# Nanobody mutations at a strand-and-loop surface of L-ectoine synthase

The nanobody covered a patch of β-strands and adjoining loops on L-ectoine synthase from the Burkholderia cepacia complex. Leucine, alanine and tyrosine side chains lay there among charged groups and exposed backbone. The structures and binding effects described here were all computed, and none was measured.

Target sequence: MFVRSLSDVEKTEYFVEWGAGTSHRLLTERDGFGYTICHTVVRAGTESLLQYQNHLEACYCIAGYGEVEDANGNVYPIRPGDMYALDQHDLHYLRGGKDTDLVLVSVFNPPLRGTERHKLDGASGSAY

Starting nanobody: EVQLVESGGGLVQAGGSLRLSCVASGIIIDKTALAWYRQPPGNERDWVATIFRRMSNYADSVKGRFTVSRDNAKNTLYLQMNSLEPEDTATYYCWDYNRDIWGQGTLVTVSS

This is the structural model for those sequences.
């Protein structure tokens, strides 16, 4: 049994920023659980095009609001208590709220290594 | 029916540039998620880039060298390839994400 906080992760390579937000990888492949847990912030007024080709992802909103747009153009508002899942490695947009950050708990399986670093140029995120 | 037709492949020296085209019919390219993949000789298809609406994503191996874009008036997707390396030698395919439809591909050979 162990406890890991955001402040612990911020001192490590498991804290990653991507221009439109942050990812604290709280549980990673090295921990041996078969999944990853992240604390994810999507900054207000931002959007990112994302696809996780090698992982399934589910995200649970704990604060703020935002939206997800699928590849068919359907837009889903995301509020605290909502979960969305990318069960087909779905290409999607993820957006923070107009005036508030969207805060998610993100779960991946198989797990991330946790050190995946992408230099975002306004478009690229965690496409792996 | 939906068709994707790639062109612009050829032989180029290392450090050179090429621009690939993918002409689409039967879809509105501005509203469709499209990707470039490549298949090196004797290997599996590898993802290169995806474009959907306002943004595009790139594989790490091509970031900063390749740019995906589109011309909505011509219903054409482009891949601008700069600073080409021998490892970029492959058949390049255009792919419609929504319909899982592939073009026939265009061969790019990068010589040293």
């Amino acid at each position: 049994m162990f406890v890991r906080s955001l402040s612990d992760v911020e001192k490590t390579e498991y804290f990653v920023e991507w221009g439109a937000g942050t990812s604290h990888r709280l549980l990673t492949e090295r921990d041996g659980f078969g999944y990853t847990i992240c604390h994810t912030v999507v900054r207000a007024g931002t959007e990112s095009l994302l696809q996780y080709q090698n992982h399934l992802e589910a995200c649970y909103c704990i604060a703020g609001y935002g939206e997800v747009e699928d590849a068919n153009g359907n837009v889903y508002p995301i509020r605290p208590g909502d979960m969305y899942a990318l069960d087909q490695h779905d290409l999607h947009y993820l957006r923070g709220g107009k005036d508030t950050d969207l805060v998610l708990v993100s779960v991946f399986n198989p797990p991330l290594r946790g050190t995946e670093r992408h230099k975002l140029d306004g478009a690229s995120g965690s496409a792996y | 029916e939906v068709q994707l037709v790639e062109s612009g492949g050829g032989l180029v020296q290392a450090g050179g540039s090429l621009r690939l085209s993918c002409v689409a019919s039967g879809i509105i390219i501005d509203k469709t998620a499209l990707a470039w993949y490549r298949q090196p000789p004797g290997n599996e298809r590898d993802w290169v880039a995806t474009i959907f609406r306002r943004m595009s994503n790139y594989a790490d191996s091509v970031k900063g060298r390749f740019t995906v874009s589109r011309d909505n008036a011509k219903n054409t997707l482009y891949l601008q390839m700069n600073s080409l390396e021998p490892e970029d030698t492959a058949t390049y395919y255009c792919w419609d994400y929504n319909r899982d439809i592939w073009g026939q591909g265009t061969l790019v050979t990068v010589s040293s």

Residues are numbered sequentially along each chain, without an antibody numbering scheme. In the starting model, the binder's CDR2 lay against the target's strands around Leu49 and Tyr93, while CDR3 met the loops bearing Ala71, Asn72 and Leu91. Each step was made on the best design so far and compared with it.

## The CDR2 contacts and the neighbouring loops

Step 1, N57W, was predicted to destabilize the complex greatly. The binder's Asn57, in CDR2, had hydrogen-bonded to the backbone of target Leu49. With tryptophan there, the model could not place the nanobody reliably, so no new contacts could be read. A bulky indole probably could not reproduce the bond made by a short amide.

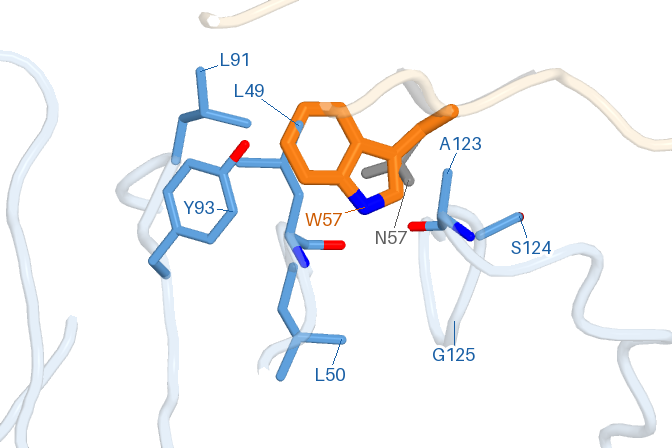
N57W, laid onto the earlier design's pose near target Leu49, Leu50 and Ala123, with the old side chain gray, the new one orange and the target blue. Throughout, dashed lines are the polar contacts of just the one model drawn; only those that persist from model to model count as bonds in the text.

Step 2 combined A33E with Y97R and was expected to give a much weaker binder. In CDR1, Ala33 had only grazed target Leu91. In CDR3, Tyr97 had rested on target Ala71 and Leu91 and hydrogen-bonded to the Leu91 backbone. The variant had no dependable pose. Placing charges beside this nonpolar patch may have been costly, though the two mutations could not be judged separately.

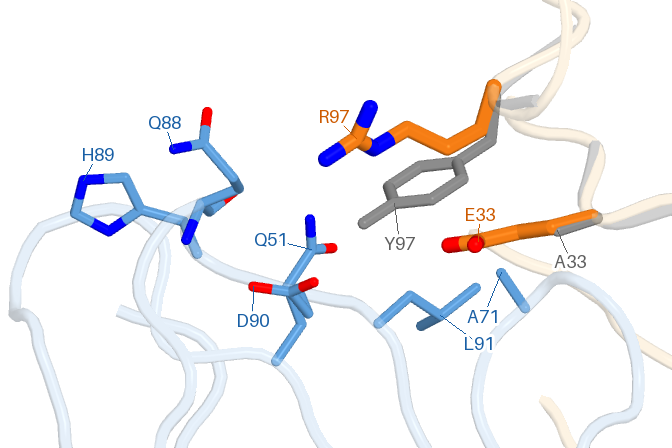
Y97R and A33E, laid onto the earlier design's pose beside target Ala71, Asp90 and Leu91.

With R53I and S56Y, both in CDR2, step 3 was far less likely to bind, by the model. The binder's Arg53 had formed a salt bridge with target Glu69 and leaned on Tyr93, whereas Ser56 had merely brushed target Leu49, Ala123 and Ser124. Isoleucine cannot form a salt bridge, and tyrosine needs much more room than serine. Either could explain why the binding mode became uncertain.

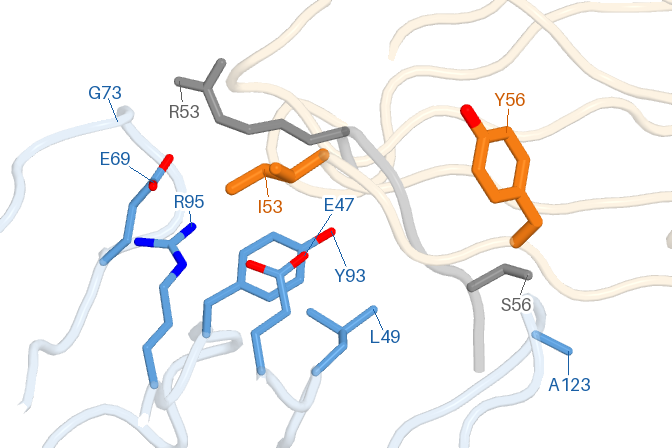
R53I and S56Y with target Leu49, Glu69, Tyr93 and Ala123.

Step 4 introduced N57E, which was predicted to bind far more weakly. No trustworthy pose remained to show the original hydrogen bond to the target's Leu49 backbone. Glutamate is longer than asparagine, is charged and cannot donate a hydrogen bond. Together with the tryptophan result, this suggested that the site depended on the amide's reach and bonding geometry.

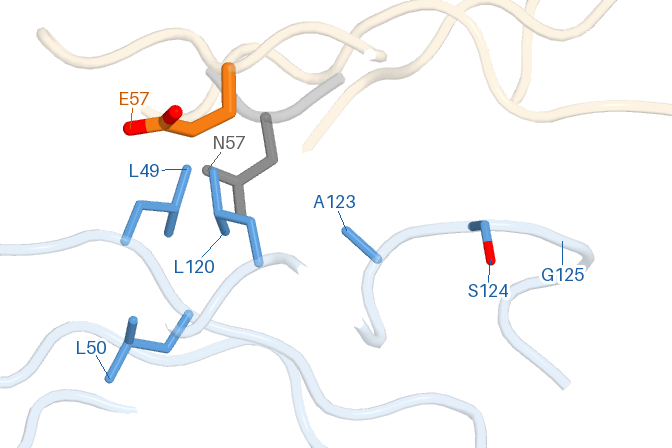
N57E near target Leu49, Leu50 and Ser124.

## The surface around target Leu91 and Tyr93

T50V, in step 5, left the predicted stability of the complex about the same. The binder's Thr50, in CDR2, had packed against target Leu91, and valine made only glancing contact with Leu49, Leu91 and Ser124. The two side chains are similar in shape, so the threonine hydroxyl seemed to contribute little. With no clear gain, Thr50 was kept.

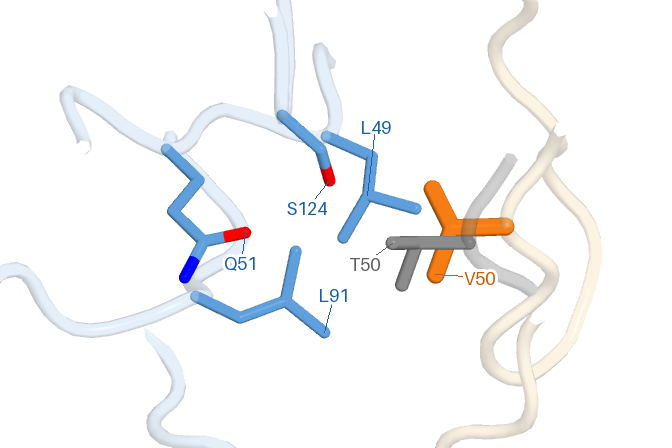
T50V beside target Leu49, Leu91 and Ser124.

In step 6, M55I was expected to make a much weaker binder. Met55 of CDR2 had stretched across target Glu47, Ser48, Leu49, Tyr93 and Ala123, with its own backbone hydrogen-bonded to Tyr93. The isoleucine variant found no convincing position. Both residues are hydrophobic, so shape was the likelier cause: methionine is slender and flexible, while isoleucine branches right beside the backbone.

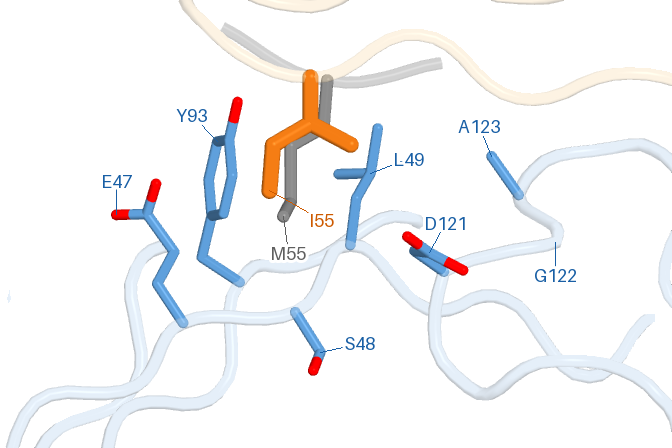
M55I with target Glu47, Ser48, Leu49, Tyr93 and Ala123.

Step 7 paired F52I with Y97F and was predicted to destabilize the complex severely. The binder's Phe52, in CDR2, had sat among target Leu49, Ala71, Leu91 and Tyr93, and its backbone also bonded to Tyr93. Isoleucine lacks the broad ring that covered this patch, and phenylalanine at binder position 97 lacks the hydroxyl that could reach the Leu91 backbone. The pose became unreliable, perhaps for both reasons.

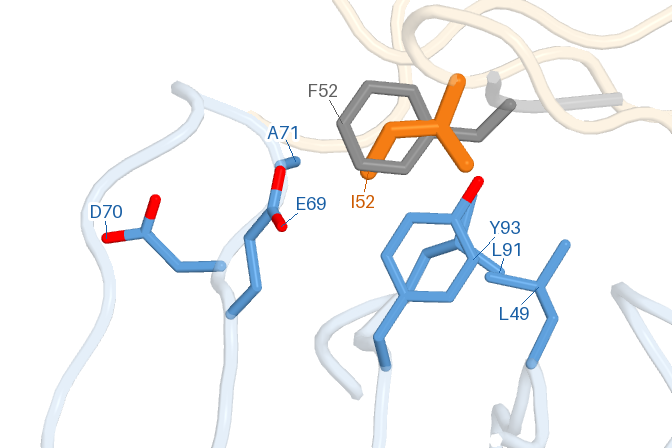
F52I among target Leu49, Ala71, Leu91 and Tyr93.

## CDR3 and CDR2 around the target's Ala71 loop

N98G alone, in step 8, made the nanobody much less likely to bind, by the model. Asn98 of CDR3 had hydrogen-bonded to target Asn72 and to the backbone of Ala71. Glycine has no side chain to make those bonds and may also have loosened the loop, which could explain why no clear pose emerged.

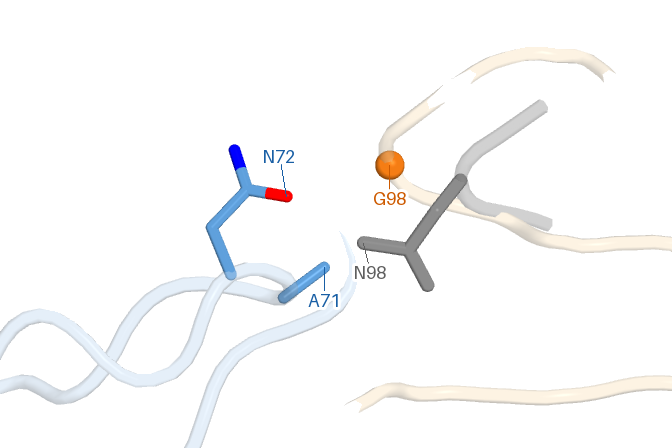
N98G beside target Ala71 and Asn72.

Step 9 brought F52L together with R53S, and the design was predicted to bind much more weakly. Leucine kept binder position 52 hydrophobic but gave up the ring that had lain against target Leu49, Ala71, Leu91 and Tyr93. Serine is too short and lacks the charge to replace the salt bridge from Arg53 to target Glu69. The model settled on no firm arrangement, and neither mutation could be singled out.

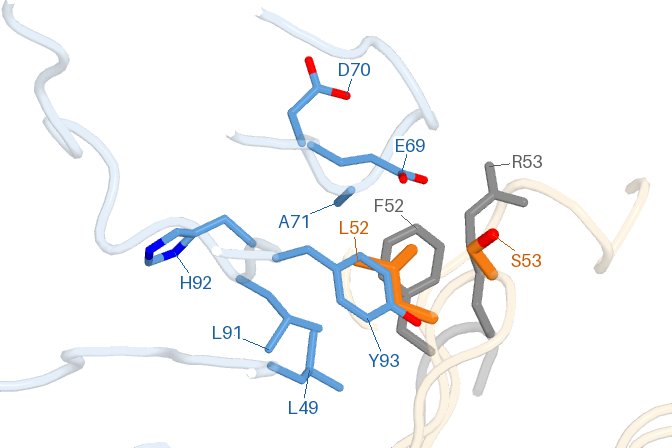
F52L and R53S with target Leu49, Glu69, Ala71, Leu91 and Tyr93.

For step 10, N57S and Y97R, a large loss of stability was predicted. The binder's Asn57 and Tyr97 had bonded to the target backbone at Leu49 and Leu91, respectively, and the variant could not be positioned with confidence. Serine might have fallen short of the first site, and arginine is a poor mimic of a tyrosine ring. Their shares of the loss were unknown.

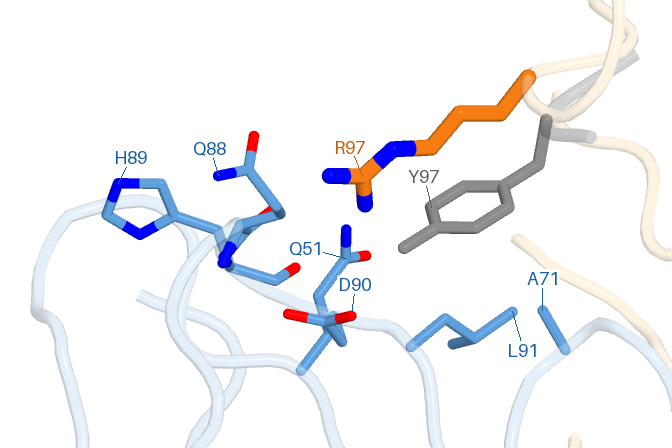
Y97R, laid onto the earlier design's pose near target Gln51, Ala71 and Leu91.

Step 11, T50L with Y97F, was expected to yield a far weaker binder. Both original binder residues had packed on target Leu91, and the variant's pose was too uncertain to interpret. Leucine might have crowded a space that accommodated threonine or valine, or the missing tyrosine hydroxyl might have been enough on its own.

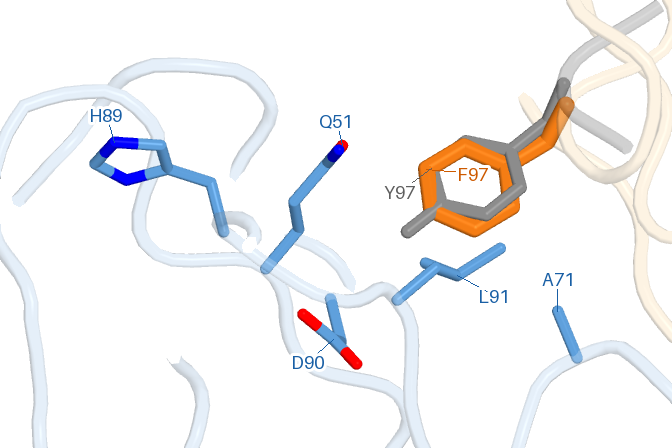
Y97F near target Ala71, Asp90 and Leu91.

M55F and Y97F made up step 12, which the model rated far less likely to bind. A rigid ring replaced the methionine that had followed the target's surface from Glu47 to Leu49, and no credible pose resulted. As with isoleucine, a shape mismatch was plausible. However, Y97F again removed the hydroxyl near the target's Leu91 backbone, so the cause stayed ambiguous.

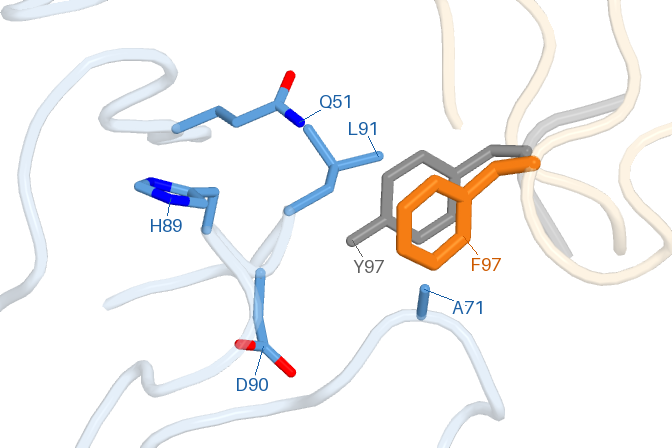
Y97F, laid onto the earlier design's pose beside target Ala71, His89 and Leu91.

## The rim of the interface and the CDR2 charges

Step 13 combined I29V with S56A and was predicted to stabilize the complex. Binder position 29, in CDR1, had no persistent target contact before or after. Ser56 had only skimmed target Leu49, Ala123 and Ser124, whereas the backbone of Ala56 hydrogen-bonded to the backbone of target Gly125. Alanine may have let the two chains settle closer, but an indirect effect of Val29 could not be excluded. Both mutations were carried forward in the new best design so far.

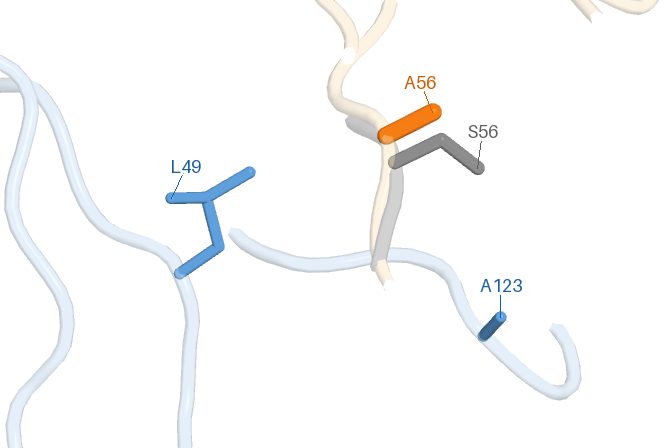
S56A beside target Leu49 and Ala123.

In step 14, A56Y and N98R were predicted to weaken binding sharply. The binder's Ala56 had made the backbone bond to target Gly125, while Asn98 had packed on Ala71 and bonded to its backbone and to Asn72. Both replacements were much larger and might not have fitted such close contacts. With the pose in doubt, their effects could not be separated, and neither was kept.

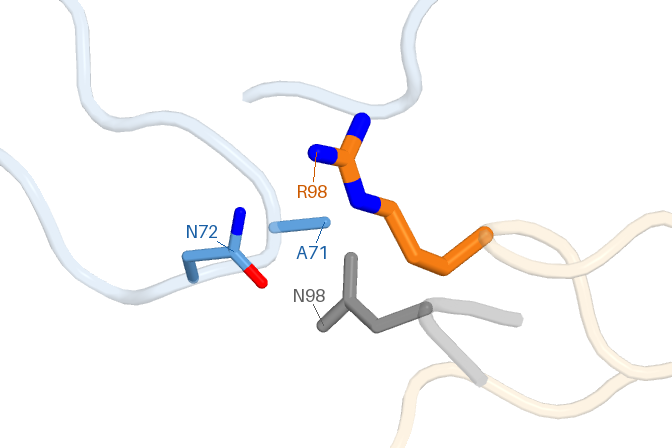
N98R next to target Ala71 and Asn72.

R53K, step 15, was predicted to bind more tightly. Like arginine, the binder's new lysine packed against target Glu69 and Tyr93 and formed a salt bridge with Glu69. The unchanged contacts did not explain the gain, although keeping a long, positive side chain distinguished lysine from the isoleucine and serine tried earlier. This variant became the best design so far.

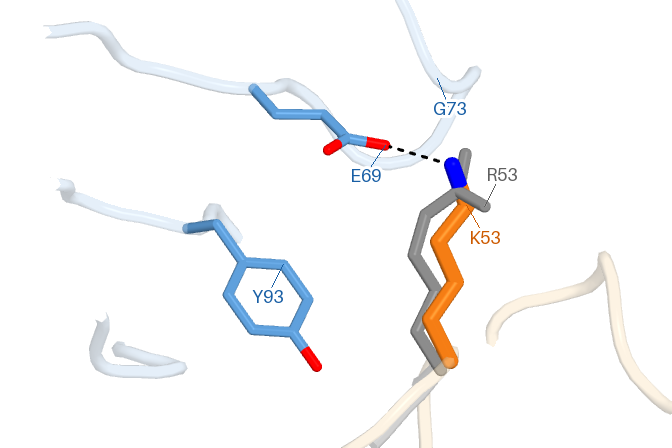
R53K with target Glu69, Gly73 and Tyr93.

Step 16 tested R54L, which was expected to be a much weaker binder. Arg54 of CDR2 had formed a salt bridge with target Glu47 while lying close to the like charge of target Arg95. Leucine kept the backbone hydrogen bond to Tyr93, and the binder's framework Trp47 gained contact with target Ser124, but the salt bridge was gone. The attraction to Glu47 apparently outweighed any repulsion from Arg95, and Arg54 was retained.

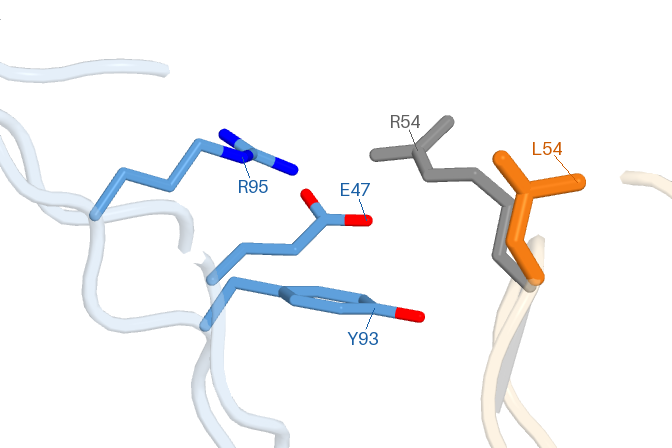
R54L with target Glu47, Tyr93 and Arg95.

## The whole interface

The best design overall came from step 15 and carried I29V, S56A and R53K. It was predicted to bind far more tightly than the starting nanobody, though its modelled interface was only moderately certain. The bond from binder Ala56 to target Gly125 was not among its steady contacts.

Final nanobody: EVQLVESGGGLVQAGGSLRLSCVASGIIVDKTALAWYRQPPGNERDWVATIFKRMANYADSVKGRFTVSRDNAKNTLYLQMNSLEPEDTATYYCWDYNRDIWGQGTLVTVSS

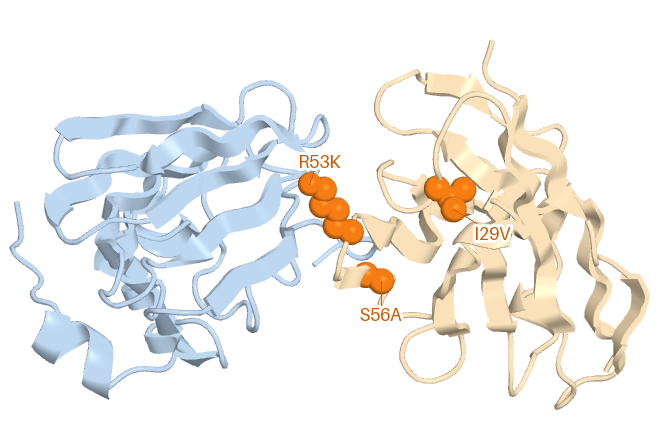
The whole final complex, with the target pale blue, the binder pale orange and the side chains changed by I29V, R53K and S56A as orange spheres.

The predictions favored a binder that covered the target's Leu49, Ala71, Leu91 and Tyr93 with well-fitted nonpolar groups. On the binder, that meant flexible methionine at 55, a compact threonine or valine at 50, and probably phenylalanine at 52 and tyrosine at 97, although those two were never mutated alone.

Around this core, the predictions favored short amides at binder positions 57 and 98, bonding to the target's Leu49 backbone and Ala71 loop. They also favored positive partners for the target's acids, with lysine at 53 for Glu69 and arginine at 54 for Glu47. A small residue seemed to suit position 56, where tyrosine appeared only in poorly rated pairs. The changes to avoid, by the model, were removing a salt bridge, replacing either asparagine, or assuming that one hydrophobic side chain could stand in for another of a different shape.